Client: Which surface of the target, a transthyretin-like protein from Strongyloidea, does this 63-residue minibinder cover? Here are the starting sequences.

Target: MIRLFVIVSILFMGAAFRDQSIAVKGRLICGAKPATDVLLKLWDEDIAWPDPHDLLDQSYSNSSGEFHLTGATREFTAMEPVLSIYHDCNDGIKSGMRKLSFGLPDQYITAGLTPAKVADIGVINLELSYKEEERVDVYEEIAIEKEFILFSDRLK

Starting binder: QKLPSKLYEGENSFIFRFEKGNKPINLEFDKSKISKDELLENLKIFFKEKYGVEIEVEYEKLQ

Backbone model:
């Protein structure tokens, strides 16, 4: 009973699904310094109703400003990968955070759950003002708390 | 530049409140992992380094 039910459920869910994956890497700077502890999220952006966007991966940039994210999905439609960067470089104490987003090229999407190649987006200077950037609040408190905890641990 | 802020002490946590732009930000810290004095010292250094501001902290113990 249980094995048959599970088999039927798996077949039903996978009937028209595409296994798709993507990997992205790069380095973030804020002017002349590495942009460390910067929150990045990798999305499969579904612009069709109904929402939501699927979060594929998240990470923070390292002490050199480097990041590497990988994501995989199993869905009916082609993956629409988007990298979002949430930061406060050159932002003072303004409300919210700056959000910079990039659509990733389709050529880096692998058929299957394991990426065959990595999209290297190079070095991004977060000090610059990007016309398509947004201002968001949703991750600000969590990001500040995490950054403070890491900072506080380094003082010990 | 000086930034008015508040530190609330509850039973199990500290809550550090300040305004960023026109919005309040509340940061919560576990009392078992940091003392009041260590938290205040580290917050002052952190805000100076990250935002270039000096915090002015009003403390209140919650009942």

Consultant: Mainly one helix and a neighbouring loop. The target's helix presents a greasy stripe of Ile144, Phe148 and Phe151, bordered by Glu140, Glu141, Glu145 and Glu147. The binder's third strand and its helix lie against that stripe, while its second strand reaches the target's loop around Ile93. All structures and outcomes here are computed, so every effect on binding is a prediction, not a measurement.

Client: What happens with alanine in place of the binder's Leu27?

Consultant: The swap is expected to hurt. Leu27, on the third strand, rests against the target's Ile144 and Glu145, and with alanine the binder has no reliable placement. A lone methyl probably cannot fill that space.

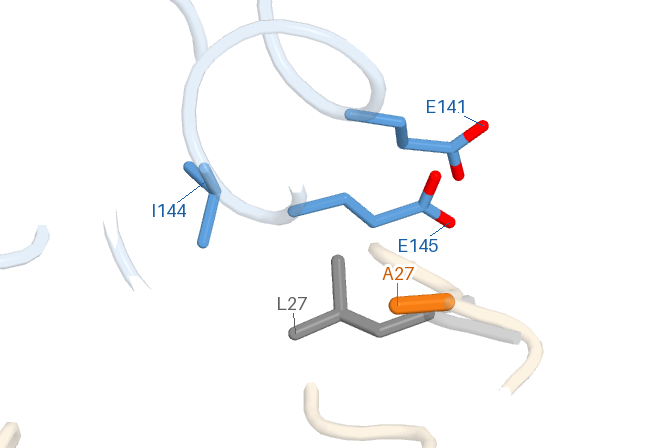
Alanine in place of Leu27 near the target's Glu141, Ile144 and Glu145, with the old side chain gray, the new one orange and target residues blue. Only one of the repeated predictions is pictured each time, with dashes for its possible hydrogen bonds; some don't hold up in repeat predictions, and the text doesn't count them.

Client: And aspartate in place of Asn42?

Consultant: The modelled interface deteriorates. From the binder's helix, Asn42 touches the target's Phe148, Ser152 and Leu155 and hydrogen-bonds to Ser152. Aspartate leaves the pose uncertain, perhaps because a charge is costly beside those greasy groups.

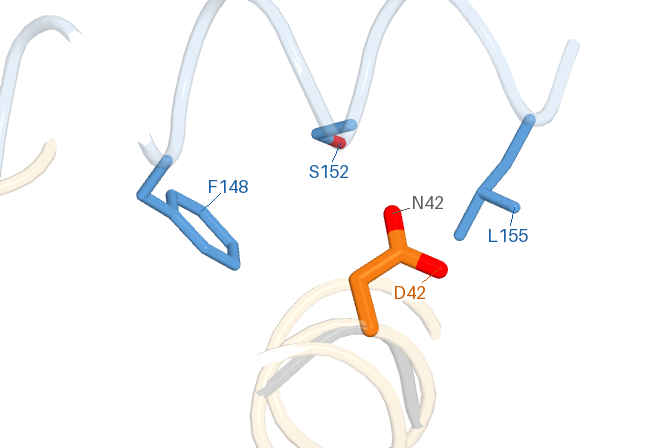
Aspartate in place of Asn42, with the target's Phe148, Ser152 and Leu155.

Client: How about tyrosine in place of Lys50?

Consultant: That is expected to hurt. Lys50, late in the binder's helix, forms salt bridges with the target's Asp88 and Glu147. Tyrosine offers those acids no positive charge, which may be why no dependable pose emerges.

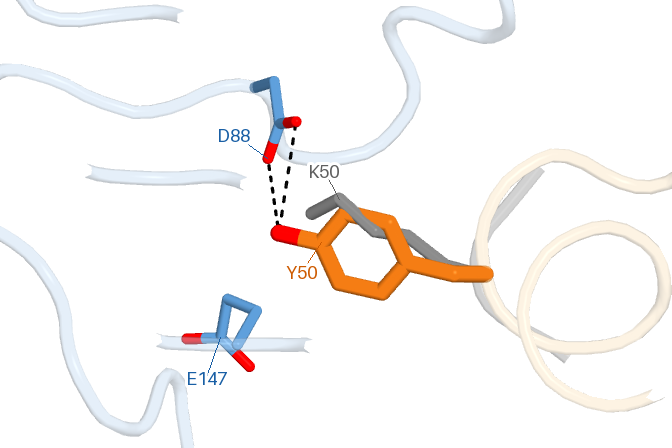
Tyrosine in place of Lys50, with the target's Asp88 and Glu147.

Client: What about tyrosine in place of Lys23, together with lysine in place of Leu27?

Consultant: With the pair, the modelled interface deteriorates. On the third strand, Lys23 only grazes the target's Ser95 and Asp137, whereas Leu27 covers Ile144. The variant's placement is doubtful. Putting a charge on that greasy spot is a plausible cause, but the two effects cannot be separated.

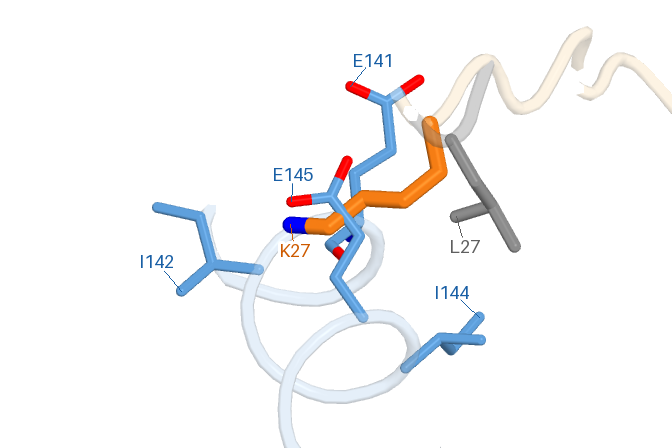
Lysine in place of Leu27, with the target's Glu141, Ile144 and Glu145.

Client: Suppose we have glutamate in place of both Lys20 and Ile45?

Consultant: This is expected to hurt badly. Lys20, on the second strand, hydrogen-bonds to the backbone of the target's Lys94 and Gly96 and pairs with Glu140. Ile45, in the helix, meets the target's Phe151. No convincing pose remains. One new acid would face another acid and the second an aromatic ring, so either could be responsible.

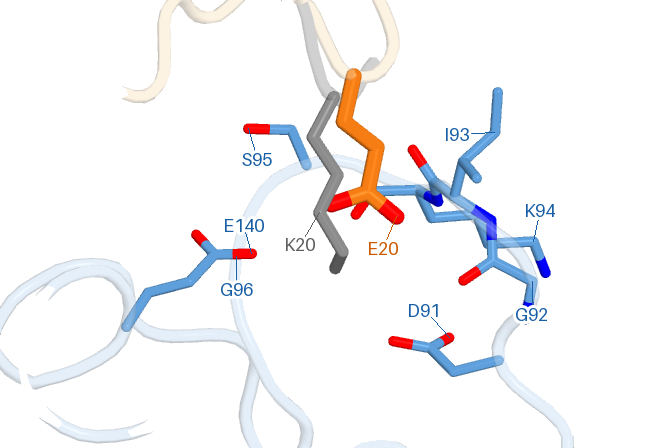
Glutamate in place of Lys20, with the target's Lys94, Gly96 and Glu140.

Client: And leucine in place of Ile45, alone?

Consultant: The modelled interface improves, and this becomes the working design. Both side chains lean on the target's Phe151, so the contacts do not explain the gain. Leucine generally suits helices better, which may contribute.

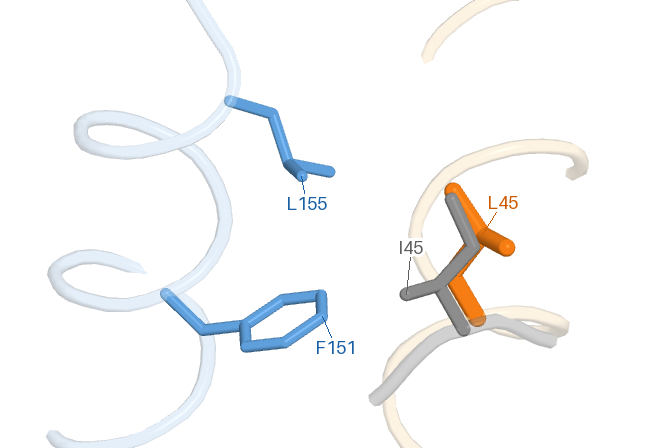
Leucine in place of Ile45, with the target's Phe151 and Leu155.

Client: From there, what does serine in place of Asn42 do?

Consultant: It is expected to hurt. Serine still meets the target's Phe148 but loses Leu155 and Ser152, hydrogen bond included. It seems too small to cover this patch.

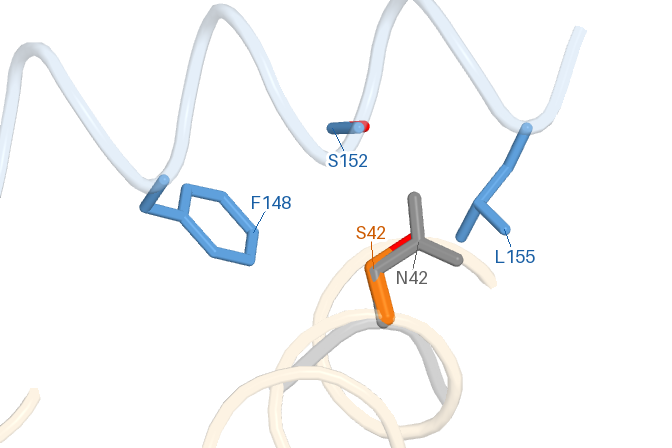
Serine in place of Asn42, with the target's Phe148, Ser152 and Leu155.

Client: What about leucine in place of Phe29?

Consultant: The modelled interface holds about level, and Phe29 stays. Either residue reaches the target's Phe148 from the third strand, so a ring seems optional. Elsewhere, the binder's Glu28 loses its backbone hydrogen bond to the target's Glu145, and its Phe46 loses touch with Ile144.

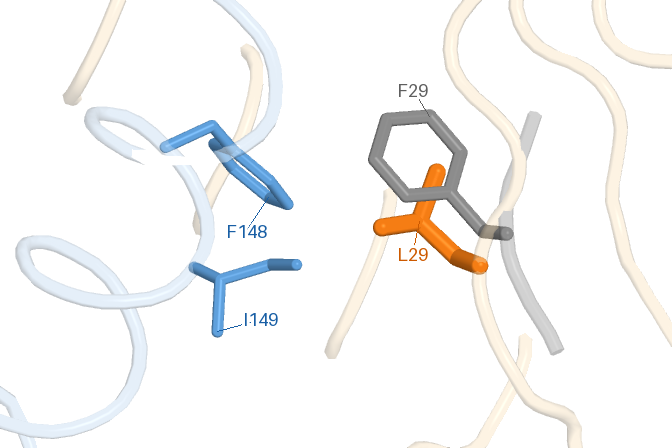
Leucine in place of Phe29, with the target's Phe148 and Ile149.

Client: How does alanine in place of Leu27 fare now that Leu45 is present?

Consultant: It is expected to hurt a great deal. Without leucine against the target's Ile144 and Glu145, the pose is again unreliable. Leu45 evidently does not make up for the missing bulk.

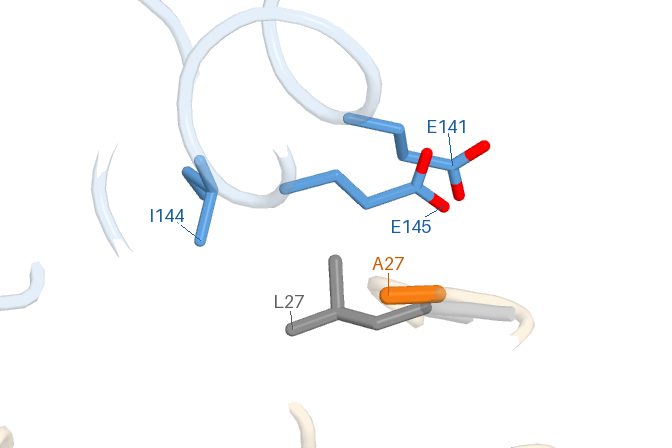
Alanine in place of Leu27, with the target's Glu141, Ile144 and Glu145.

Client: And alanine in place of Leu43?

Consultant: The modelled interface deteriorates sharply. Leu43 is one of several binder helix residues surrounding the target's Phe148, and with alanine the binder finds no settled position. The swap probably leaves a hollow beside the ring.

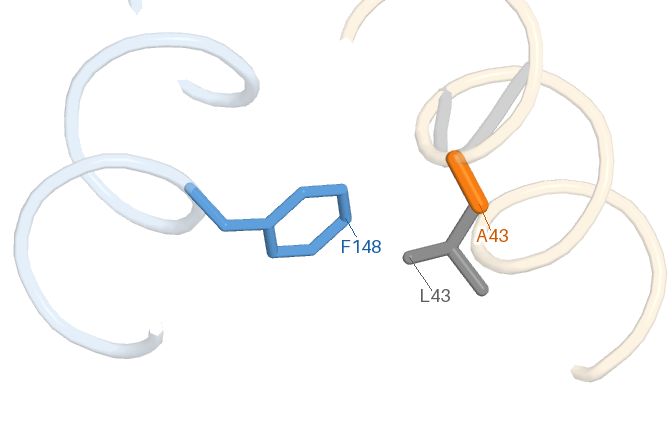
Alanine in place of Leu43, with the target's Phe148.

Client: What does asparagine in place of Tyr51 bring?

Consultant: A large deterioration in the modelled interface. Tyr51, at the end of the binder's helix, lies against the target's Gly92 and Ile93. Small, polar asparagine presumably cannot replace that broad surface, and the placement becomes uncertain.

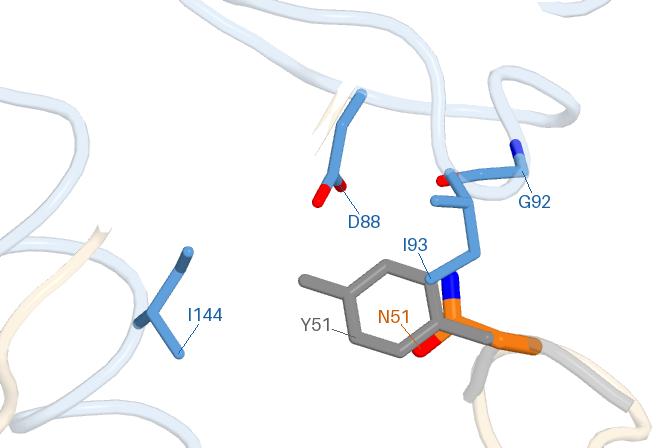
Asparagine in place of Tyr51, with the target's Gly92 and Ile93.

Client: How about histidine in place of Lys50?

Consultant: The swap is expected to hurt. Histidine hydrogen-bonds to the target's Asp88 and Glu147, but both salt bridges vanish. Among other shifts, the binder's Lys20 now sits near the like-charged Arg135 of the target. Taken with the tyrosine result, this suggests that the two acids prefer a full positive charge.

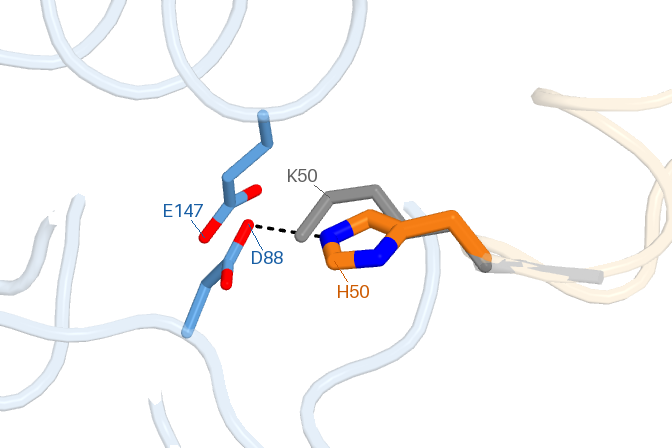
Histidine in place of Lys50, with the target's Asp88 and Glu147.

Client: And serine in place of Lys20?

Consultant: The modelled interface deteriorates severely, leaving no trustworthy pose. Lysine runs along the target's Ile93 and Lys94, bonds to the loop's backbone and pairs with Glu140. Serine likely lacks both the reach and the charge.

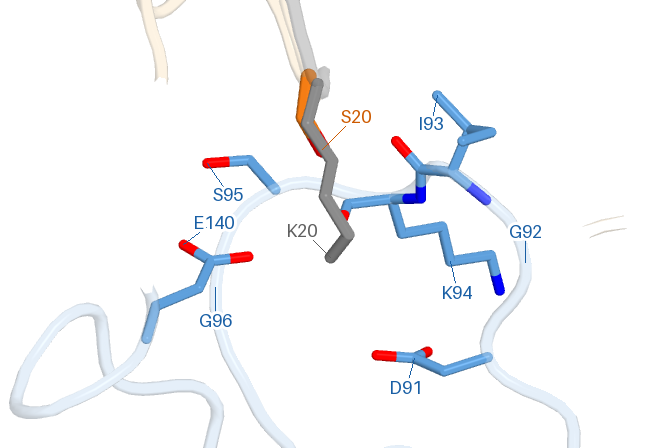
Serine in place of Lys20, with the target's Ile93, Lys94 and Glu140.

Client: What about phenylalanine in place of Glu19?

Consultant: That is expected to hurt. Neither residue makes lasting contact with the target from this spot on the second strand. The pose shifts, but the contacts give no reason for the loss.

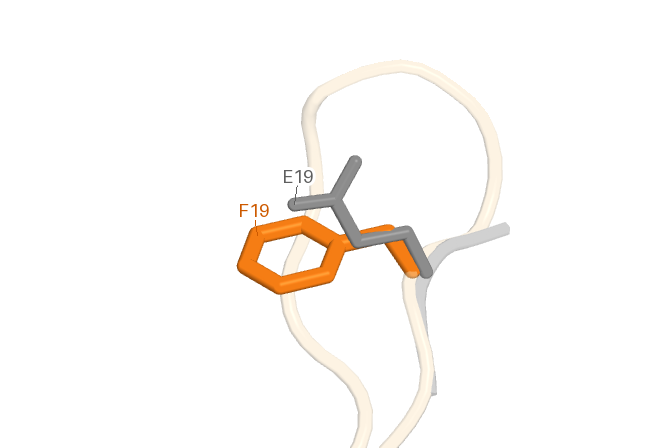
Phenylalanine in place of Glu19, with no target residue close enough to draw.

Client: And leucine in place of Phe18?

Consultant: It is expected to hurt greatly. Phe18, also on the second strand, only brushes the target's Ile144, yet with leucine the pose is in doubt. So light a contact hardly explains that; perhaps the ring supports the binder's own fold.

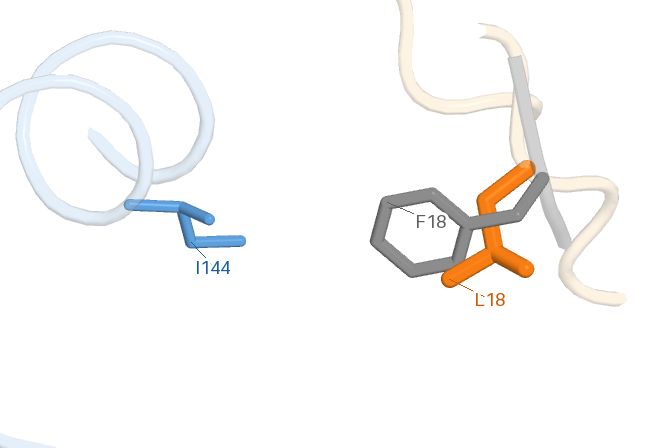
Leucine in place of Phe18, with the target's Ile144.

Client: What happens with histidine in place of Leu43?

Consultant: The modelled interface is essentially unchanged, and Leu43 is kept. Histidine also meets the target's Phe148, while the binder's Ile34 gains contact with that ring and its Lys20 with Ile144. Set beside alanine, this suggests that bulk matters more here than greasiness.

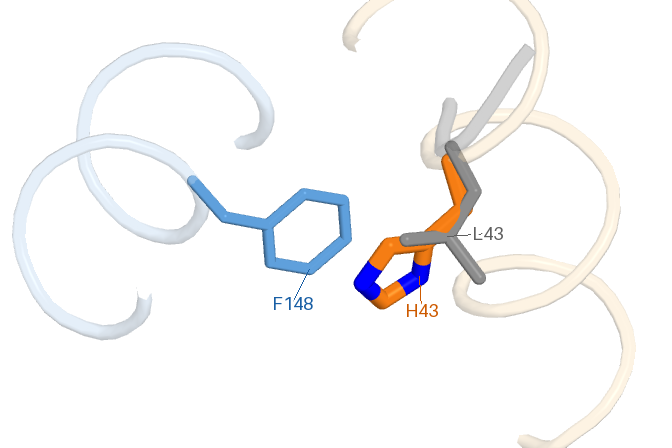
Histidine in place of Leu43, with the target's Phe148.

Client: How does threonine in place of Asn42 fare?

Consultant: It is expected to help, and it joins the working design. Threonine gives up the target's Leu155 and the hydrogen bond to Ser152, but still touches Phe148 and Ser152 and adds Phe151. The binder's Leu3 and Lys20 also pick up the target's Ile93 and Ile144, respectively. Threonine is uncharged, unlike aspartate, and has a methyl that serine lacks, which probably suits the two rings.

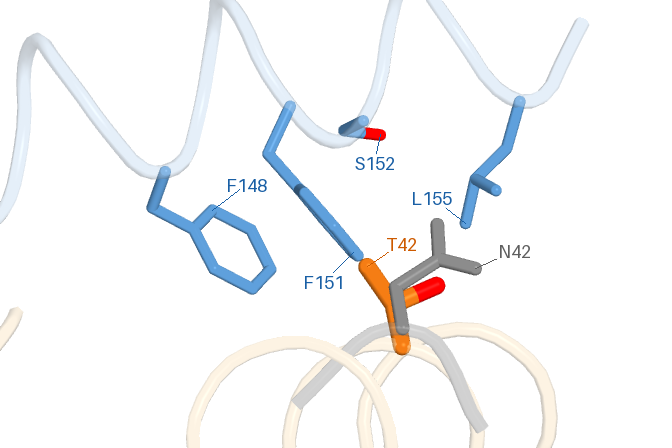
Threonine in place of Asn42, with the target's Phe148, Phe151, Ser152 and Leu155.

Client: What about threonine in place of Ser5, with serine in place of Glu28?

Consultant: The modelled interface improves, and both swaps are carried forward. Position 5, on the first strand, has no regular target contact either way. On the third strand, Ser28 keeps the backbone hydrogen bond to the target's Glu145 and also touches and hydrogen-bonds to Gln58.

The pose shifts: the binder's Ile15 and Asn26 gain contacts with the target's Leu55, Asp57 and Gln58, while its Leu3 and Lys20 let go of Ile93, and Lys20 loses its bond to the Lys94 backbone. A small neutral residue may ease the approach to this acidic surface, but neither swap alone can take the credit.

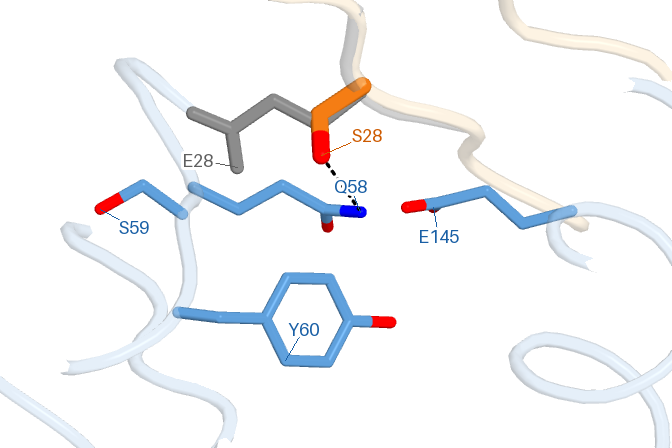
Serine in place of Glu28, with the target's Gln58, Ser59, Tyr60 and Glu145.

Client: And proline in place of Glu11?

Consultant: This is expected to help, and the working design takes it up. From a binder loop, Glu11 only skims the target's Thr70 and Pro115, whereas proline settles against Thr70 and Gly71. The binder's Tyr8 gains a hydrogen bond to the backbone of the target's Ala72, and the backbone of its Gln63 gains one to Arg74. Proline may stiffen the loop in a shape that fits.

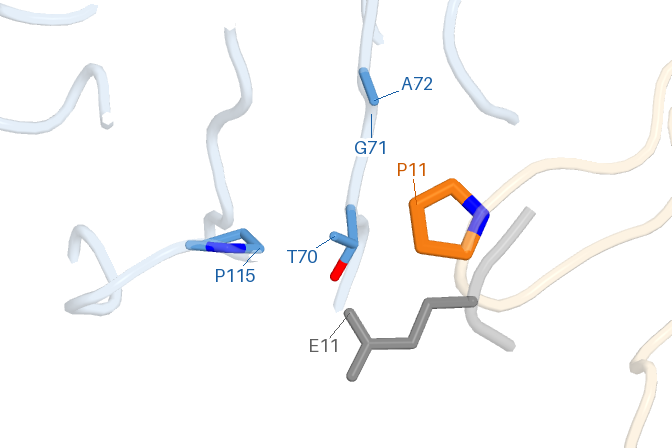
Proline in place of Glu11, with the target's Thr70, Gly71, Ala72 and Pro115.

Client: Which design comes out best overall?

Consultant: The one from that round, carrying Thr5, Pro11, Ser28, Thr42 and Leu45. It is predicted to be far better than the start, with a confidently modelled interface.

Final binder: QKLPTKLYEGPNSFIFRFEKGNKPINLSFDKSKISKDELLETLKLFFKEKYGVEIEVEYEKLQ

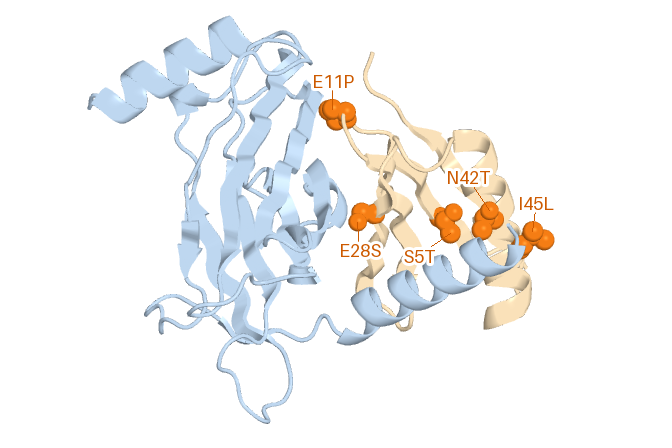
The final complex, with the target pale blue, the binder pale orange and side chains that differ from the start as orange spheres.

Client: So what does this target want from a binder?

Consultant: The predictions favor substantial, mostly greasy side chains over the target's Ile144, Phe148 and Phe151. The binder supplies Leu27, Phe29, Leu39, Leu43, Leu45 and Phe46, with compact threonine at 42. Leucine is tolerated at 29 and histidine at 43. At the rim, they favor lysine at binder positions 20 and 50, facing the target's Glu140 and Glu147, and keeping the rings of Phe18 and Tyr51, although Tyr51 shows no steady contact in the final pose. They also favor extending onto the target's strands, with Pro11 beside Thr70 and Ser28, tested only alongside Thr5, beside Gln58.

The swaps they warn against are alanine at 27 or 43, aspartate or serine at 42, phenylalanine at 19, and any that strip the positive charge from 20 or 50.